# Substitutions in a minibinder against a NifU family protein

The binder covers two patches on its target, a NifU family protein from Oscillospiraceae. One centres on a proline, with histidine, serine and tyrosine nearby and glutamates at its edge. The other runs from a loop along the C-terminal helix, where aliphatic side chains lead to a tryptophan and several basic residues.

Target sequence: MRETIERVLNETVRPQLAKHHGDVELLEVEQNVVHIRLLGQCAHCPSAYLTTEEVILSAIREVLPQIQSVAVRQEVSESVLAQAKEIWRARRGE

Starting binder sequence: PKEELKKLIKYFLNYLIKEAKKKGKLSEEFISAVDKFWEKVEKENVSFSDFLDFASKLDPDFEKDLDEFFQ

A model of the two together, with the target as the first chain:
Amino acid sequence: MRETIERVLNETVRPQLAKHHGDVELLEVEQNVVHIRLLGQCAHCPSAYLTTEEVILSAIREVLPQIQSVAVRQEVSESVLAQAKEIWRARRGE
Amino acid sequence: PKEELKKLIKYFLNYLIKEAKKKGKLSEEFISAVDKFWEKVEKENVSFSDFLDFASKLDPDFEKDLDEFFQ
Repeated sequence: MRETIERVLNETVRPQLAKHHGDVELLEVEQNVVHIRLLGQCAHCPSAYLTTEEVILSAIREVLPQIQSVAVRQEVSESVLAQAKEIWRARRGE
Repeated sequence: PKEELKKLIKYFLNYLIKEAKKKGKLSEEFISAVDKFWEKVEKENVSFSDFLDFASKLDPDFEKDLDEFFQ
């Protein structure tokens, strides 16, 4: 399964990402969920991030229709998320 | 640090888009507003509170999405 997904990424996805100086890293495949990391310039644009996720999922599902989703791993620490939570709670009046 | 704050804002901008898509609110105008805000984040000192102000104006229902996220 991993080898097939790598082939789809290389043949279909990476050529399109390279046009925008982007790339993708396959992290793991668990329970029919493909975990990736976006690299280069495609990692910078939030709207392209969503579009890229959909394109990757569609390309993989043409070969492996059992794949349920593509999950993009994001590099935000738990410590930073905890700070965001506190800001949110203060804003809500808690 | 600025890099951690930018990553945090990007994380929640992606969440905002995903939730808007589920709610059928995703439009060219919505996407354009998000990308425009991200350009501001890259050029200026934008706080997480500034993001929350932006997100609430763009999608007033996003407050409920954040309540659920931080549950």

The binder has 71 residues and four helices. Helices 1 and 2 surround target Pro46, helix 1 also reaches the target stretch from Gln74 to Ala84, and helices 3 and 4 gather around target Trp88.

All structures and changes in binding described here are computed predictions, not experimental observations. Each variant carries substitutions in the binder and is made from, and compared with, the running best, initially the starting design. Substitutions are carried forward only when the variant is expected to bind better.

## Lysine 10 to glutamine and leucine 66 to arginine

Changing lysine 10 to glutamine and leucine 66 to arginine is expected to hurt. In helix 1, Lys10 hydrogen-bonds to the backbone of target Ala43, while Leu66 in helix 4 rests against target Trp88. The variant cannot be placed reliably on the target, so its contacts are unknown, and either substitution could be responsible.

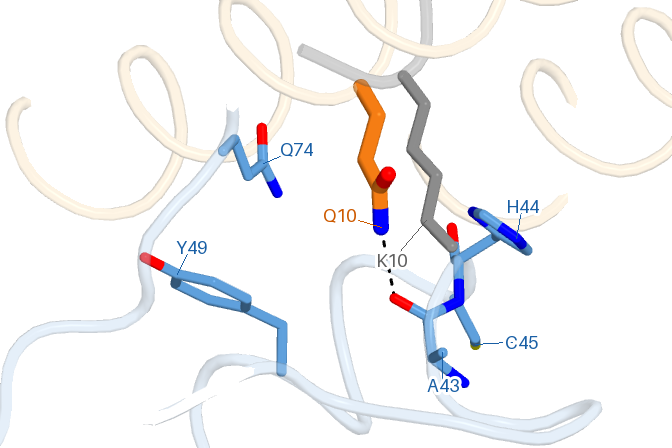
Lysine 10 to glutamine near target Ala43, His44 and Tyr49, with the old side chain gray, the new one orange and target residues blue. In every panel, a dashed line is a polar contact in that particular model; the text goes by what most predictions agree on, which may be fewer bonds.

## Asparagine 14 to glutamine and serine 56 to threonine

Little change is expected from asparagine 14 to glutamine with serine 56 to threonine. The longer amide in helix 1 keeps its contact with target Tyr49 and also reaches Pro46. In helix 3, threonine only grazes target Arg91, as serine does. Both substitutions preserve polar character, which may explain the similar prediction.

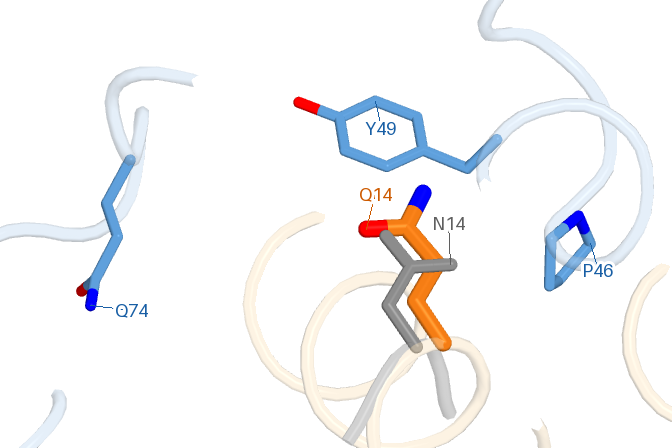
Asparagine 14 to glutamine beside target Pro46, Tyr49 and Gln74.

## Phenylalanine 48 to isoleucine and aspartate 67 to valine

Together, phenylalanine 48 to isoleucine and aspartate 67 to valine are expected to hurt greatly. Phe48 in helix 3 covers target Ala84 and Ile87. Asp67 in helix 4 hydrogen-bonds to target Trp88 and forms a salt bridge with Arg92. Isoleucine offers less surface than the ring, and a valine side chain can make neither polar interaction, but no dependable model of the complex shows which matters.

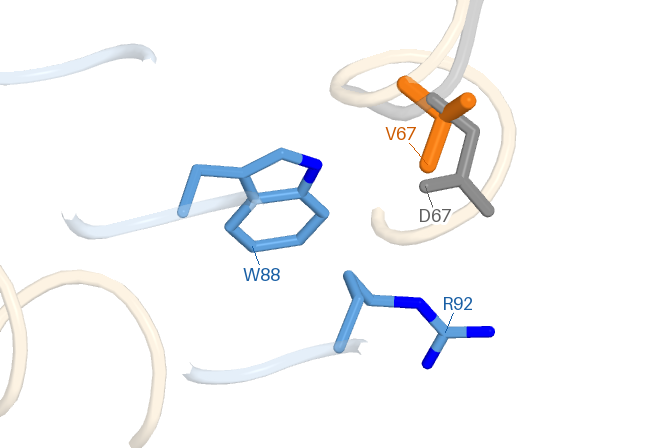
Aspartate 67 to valine beside target Trp88 and Arg92.

## Valine 34 to leucine

Valine 34 to leucine leaves predicted binding about the same. Either side chain reaches target Pro46 from helix 2. Binder Ile31 gains a contact with target Ser47, while binder Leu13 and Lys18 lose theirs with target Pro46 and Glu53, respectively. The extra bulk seems to redistribute contacts without net benefit.

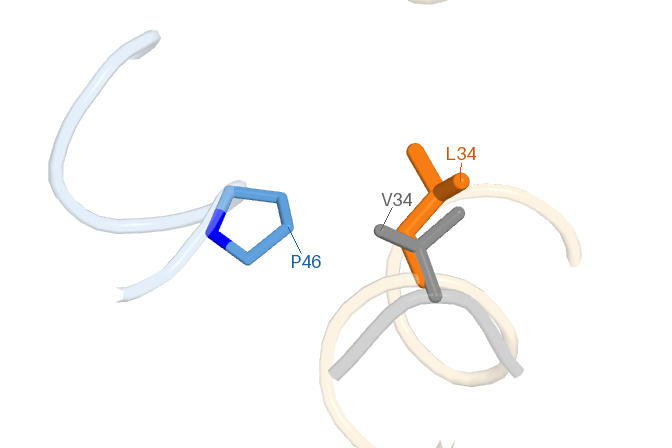
Valine 34 to leucine next to target Pro46.

## Phenylalanine 70 to valine

Shrinking phenylalanine 70 to valine is expected to hurt. This helix 4 ring lies across target Ala84, Lys85 and Trp88. The variant's placement is uncertain, but valine is probably too small to span that stretch of helix.

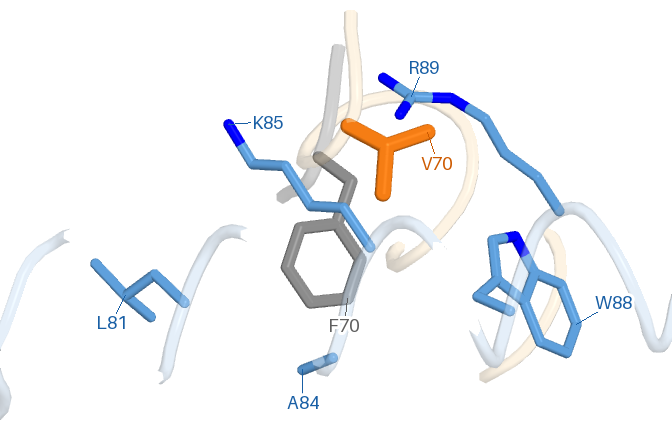
Phenylalanine 70 to valine near target Ala84, Lys85 and Trp88.

## Glutamate 42 to alanine and aspartate 67 to asparagine

Glutamate 42 to alanine with aspartate 67 to asparagine is expected to make little difference. Position 42 in helix 2 gives up only a marginal contact with target His44. Asn67 hydrogen-bonds to target Trp88 and Arg92, although the salt bridges from binder positions 63 and 67 disappear. A neutral hydrogen-bonding group therefore seems adequate at 67, at least in this pairing.

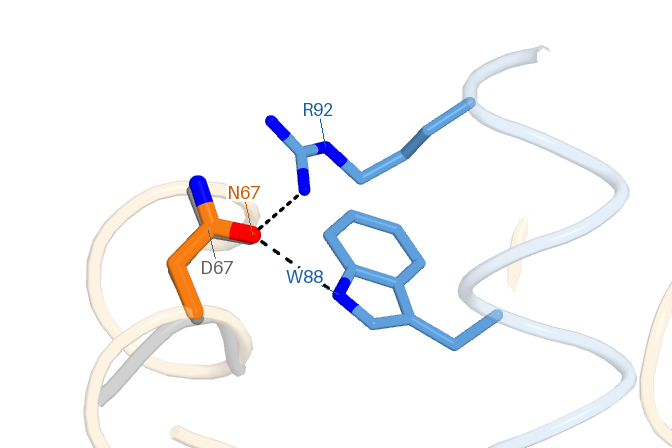
Aspartate 67 to asparagine beside target Trp88 and Arg92.

## Leucine 52 to aspartate

Changing leucine 52 to aspartate is expected to hurt severely. From helix 3, leucine lies against target Trp88 and Arg91. No reliable bound arrangement emerges for the variant. Although an acid might attract the arginine, it likely makes a poor replacement for hydrocarbon beside the tryptophan ring.

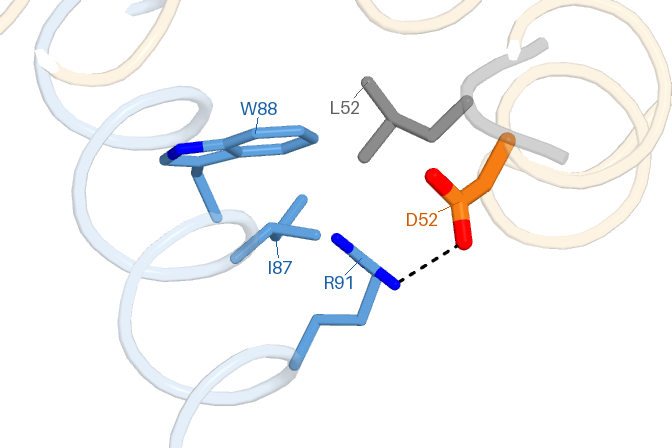
Leucine 52 to aspartate near target Ile87, Trp88 and Arg91.

## Glutamine 71 to lysine

Predicted binding holds steady with glutamine 71 to lysine. Either residue, at the binder's C-terminal tip, only brushes target Lys85, so the added charge probably has little to act on.

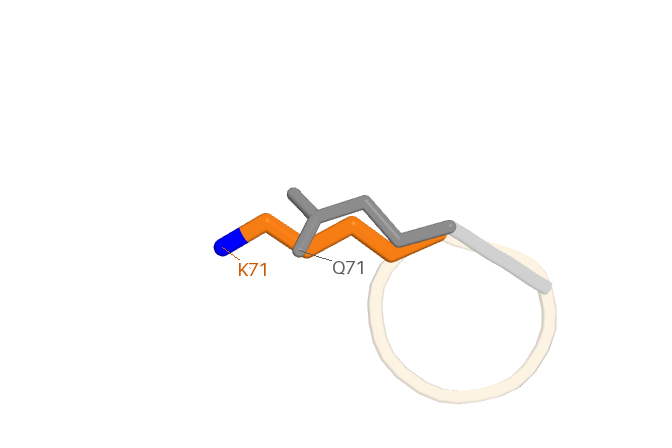
Glutamine 71 to lysine, with no target residue close enough to be drawn.

## Lysine 7 to leucine

Lysine 7 to leucine is expected neither to help nor to hurt. This helix 1 position trades a salt bridge with target Glu75 for a glancing contact with Val76. The bridge appears dispensable, as is common where water competes for charged groups. The starting design remains the running best.

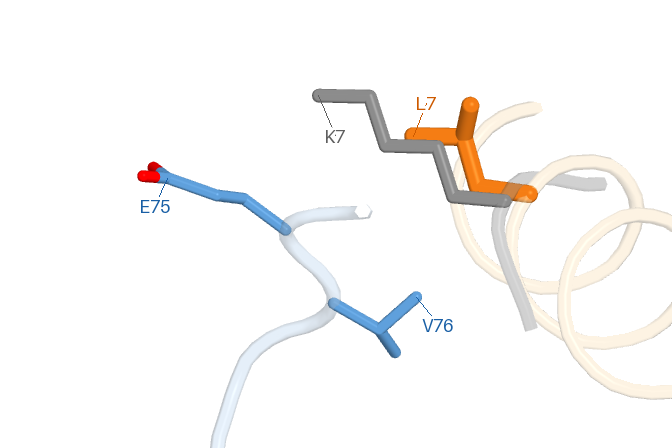
Lysine 7 to leucine beside target Glu75 and Val76.

## Serine 56 to aspartate and phenylalanine 70 to glutamine

Combining serine 56 to aspartate with phenylalanine 70 to glutamine is expected to hurt badly. Ser56 hardly reaches target Arg91, whereas Phe70 lies broadly against the target's C-terminal helix. Losing the ring is a plausible cause, given the earlier valine variant, but the new contacts cannot be modelled with confidence and the aspartate may contribute.

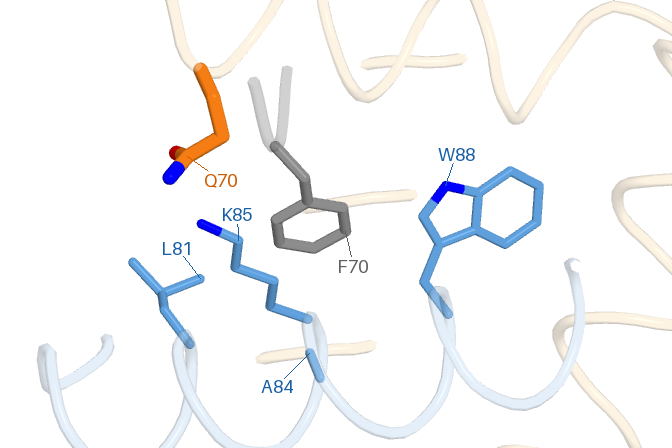
Phenylalanine 70 to glutamine, laid onto the earlier design's pose, near target Ala84, Lys85 and Trp88.

## Asparagine 14 to valine

Changing asparagine 14 to valine is expected to help. Asparagine touches target Tyr49, while valine also meets Pro46 and Gln74. Glutamine reaches the same proline in an earlier variant without evident gain, so the benefit may come from setting a compact nonpolar group against the proline and tyrosine rings. This variant becomes the running best.

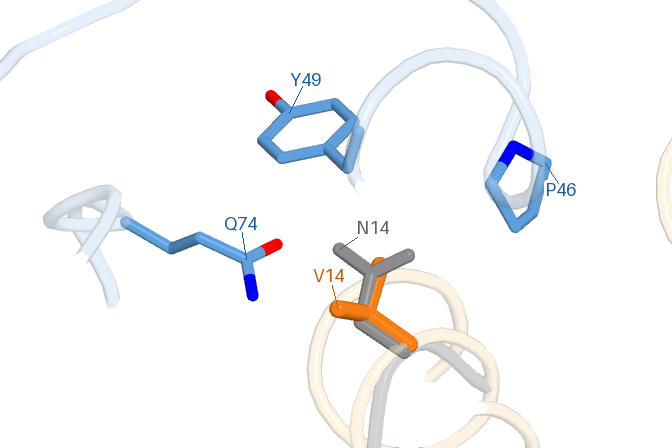
Asparagine 14 to valine among target Pro46, Tyr49 and Gln74.

## Lysine 10 to isoleucine and tyrosine 11 to phenylalanine

As a pair, lysine 10 to isoleucine and tyrosine 11 to phenylalanine are expected to help. In the running best, Lys10 hydrogen-bonds to the backbone of target Ala43 and His44 and touches Tyr49. Isoleucine instead nestles among target His44, Cys45, Pro46 and Tyr49. Phe11 keeps tyrosine's contacts with target Gln74 and Val76, and binder Trp38 again leans on target His44. Broader nonpolar contact may outweigh the lost hydrogen bonds, though this variant cannot separate the substitutions. Both are carried forward.

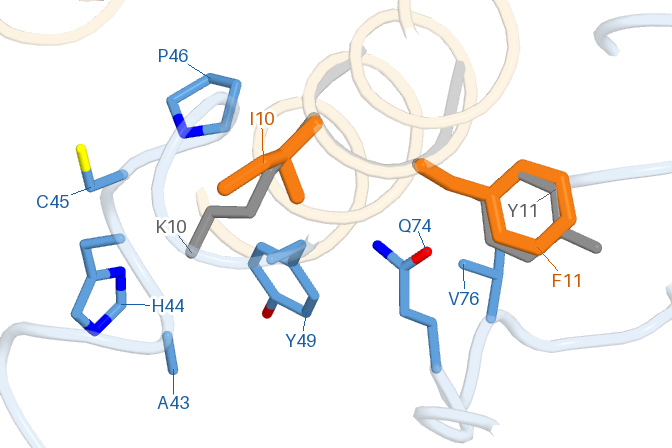
Lysine 10 to isoleucine and tyrosine 11 to phenylalanine near target His44, Pro46, Tyr49, Gln74 and Val76.

## Leucine 13 to isoleucine and tryptophan 38 to phenylalanine

Leucine 13 to isoleucine with tryptophan 38 to phenylalanine is expected to hurt considerably. Both positions, in helices 1 and 2, still touch target Pro46, but phenylalanine lacks the ring NH needed for tryptophan's hydrogen bond to the target His44 backbone. Binder Ile10 and Val14 also lose contact with the proline. The missing bond, a disturbed fit along helix 1, or both could account for the loss.

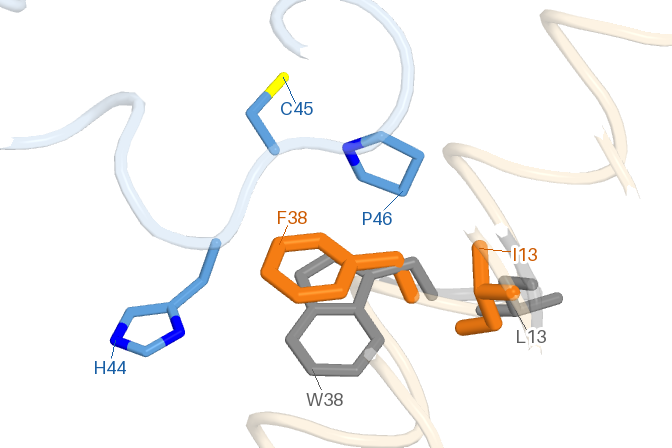
Leucine 13 to isoleucine and tryptophan 38 to phenylalanine around target His44, Cys45 and Pro46.

## Aspartate 35 to threonine

Changing aspartate 35 to threonine is expected to hurt a great deal. Aspartate in helix 2 hydrogen-bonds to target Ser47, whereas threonine merely skims Pro46. Its hydroxyl probably lacks the reach or geometry to stand in for the carboxylate.

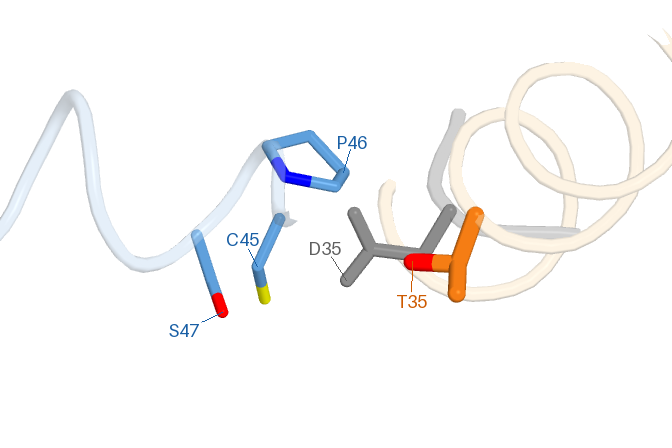
Aspartate 35 to threonine beside target Cys45, Pro46 and Ser47.

## Leucine 8 to lysine

Leucine 8 to lysine is expected to hurt. Both side chains reach target Val80 and Ala84 from helix 1, and nearby binder residues even gain contacts, so the contacts alone do not explain the result. One possibility is the cost of holding a charge against a nonpolar surface.

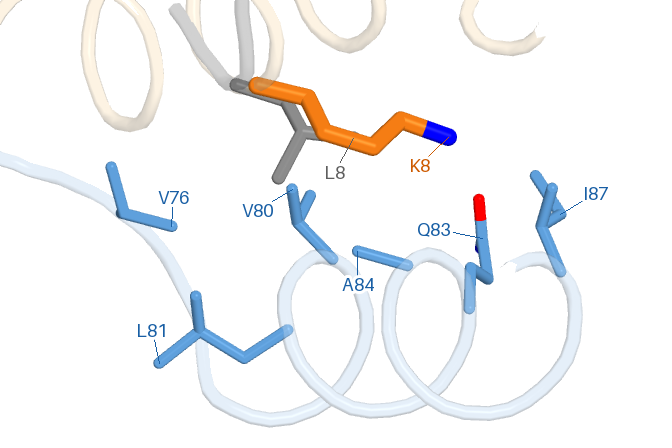
Leucine 8 to lysine near target Val76, Val80 and Ala84.

## Phenylalanine 69 to methionine

Turning phenylalanine 69 to methionine is expected to hurt sharply. In the running best, this helix 4 ring meets target Leu81, but methionine makes no lasting contact. Binder Phe12 also loses target Leu81, and binder Leu8 loses target Ala84, suggesting that the rigid ring helps organize a shared hydrophobic cluster.

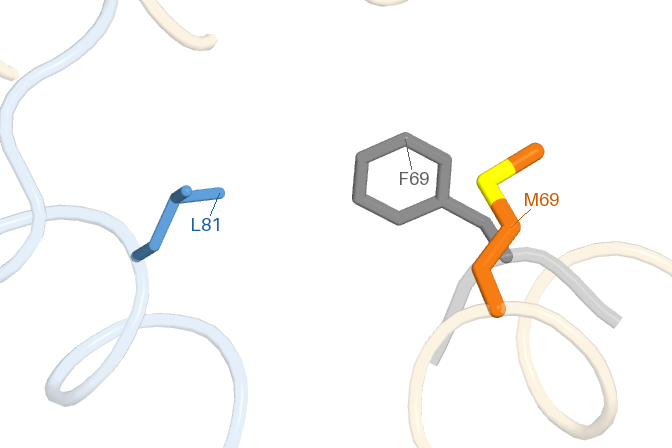
Phenylalanine 69 to methionine next to target Leu81.

## Phenylalanine 11 to tryptophan

Enlarging phenylalanine 11 to tryptophan is expected to hurt greatly. The larger ring keeps its contact with target Gln74 but loses Val76, and binder Val14 parts from target Gln74. Despite contacts gained elsewhere, a double ring appears to fit this loop less well than a single one.

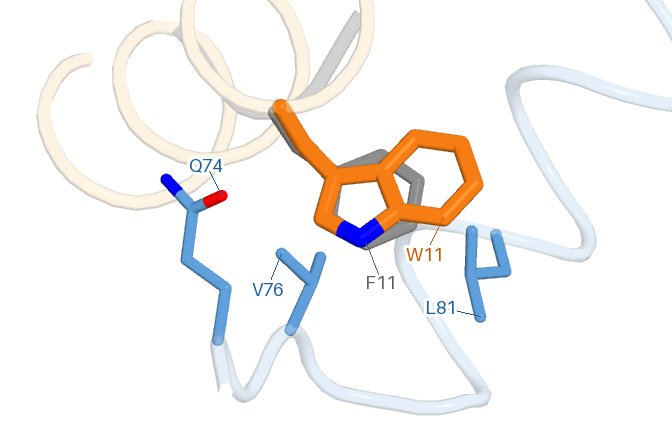
Phenylalanine 11 to tryptophan near target Gln74, Val76 and Leu81.

## Isoleucine 17 to leucine and lysine 23 to arginine

Pairing isoleucine 17 to leucine with lysine 23 to arginine, both in helix 1, is expected to help. Position 17 stays on target Pro46 and exchanges Leu50 for Ser47. Binder Lys18 takes up contact with target Leu50, and binder Asp35 regains a hydrogen bond to the target Ser47 backbone. Neither residue at 23 consistently touches the target, which points toward position 17 without isolating it. Both substitutions enter the running best.

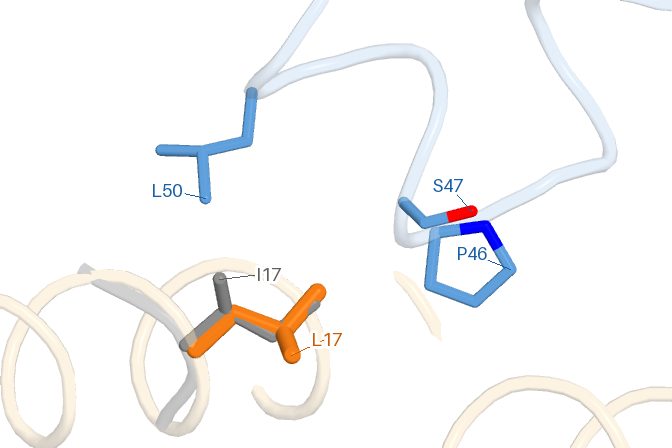
Isoleucine 17 to leucine beside target Pro46, Ser47 and Leu50.

## Isoleucine 10 to lysine

Returning isoleucine 10 to lysine is expected to hurt. Lysine hydrogen-bonds to the target His44 backbone and still touches Tyr49, but gives up isoleucine's close fit against His44, Cys45 and Pro46. This single substitution supports a contribution from Ile10 itself, probably through nonpolar contact, and isoleucine is retained.

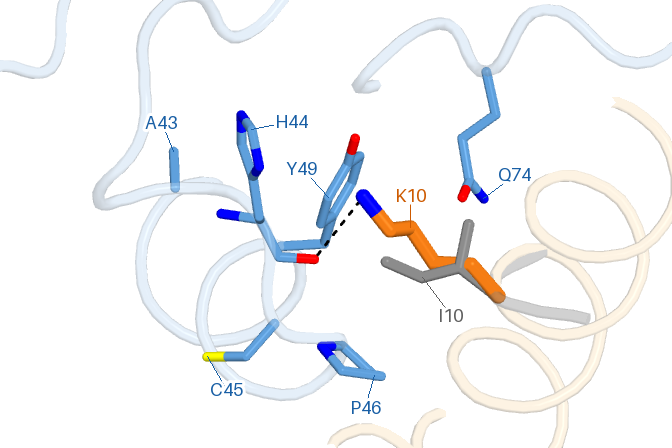
Isoleucine 10 to lysine near target His44, Cys45, Pro46 and Tyr49.

## The overall best design and what the target favors

The overall best design combines lysine 10 to isoleucine, tyrosine 11 to phenylalanine, asparagine 14 to valine, isoleucine 17 to leucine and lysine 23 to arginine, all in helix 1. It is expected to bind far better than the starting design, and its interface is modelled with confidence.

Final binder sequence: PKEELKKLIIFFLVYLLKEAKKRGKLSEEFISAVDKFWEKVEKENVSFSDFLDFASKLDPDFEKDLDEFFQ

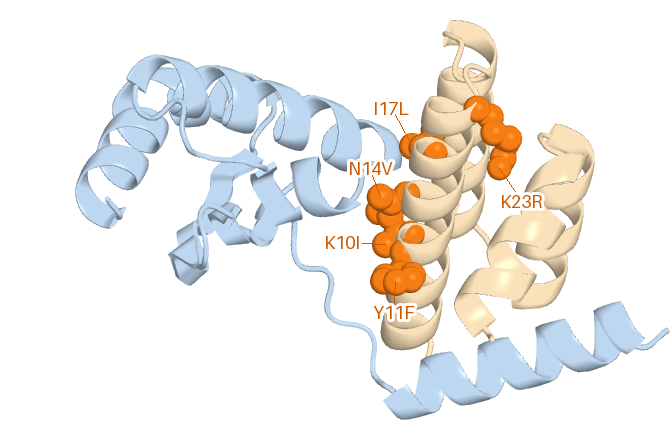
The whole final complex, with the target pale blue, the binder pale orange and side chains that differ from the start as orange spheres.

Around target Pro46 and Tyr49, the predictions favor closely fitting aliphatic side chains. The evidence is clearest for binder Ile10 and Val14, which are joined by Leu13, Leu17 and either valine or leucine at 34. Specific polar partners complete this patch: binder Asp35 bonds to target Ser47, and binder Trp38, changed only as part of a pair, bonds to the target His44 backbone.

Along the target's loop and C-terminal helix, the predictions favor a single aromatic ring at binder position 11, leucines at 8 and 52, and phenylalanines at 69 and 70. Binder Phe48 and Leu66 also cover this surface, though their individual contributions are unresolved. At 67, aspartate or asparagine can supply hydrogen bonding. The model also retains salt bridges to target Glu53, Glu54, Arg91 and Arg92, while binder positions 7 and 71 tolerate the substitutions tried.

The predictions argue against putting charge at the binder's nonpolar positions 8, 10 and 52, giving up the rings at 69 and 70, enlarging the ring at 11, or losing the hydrogen bond from 35.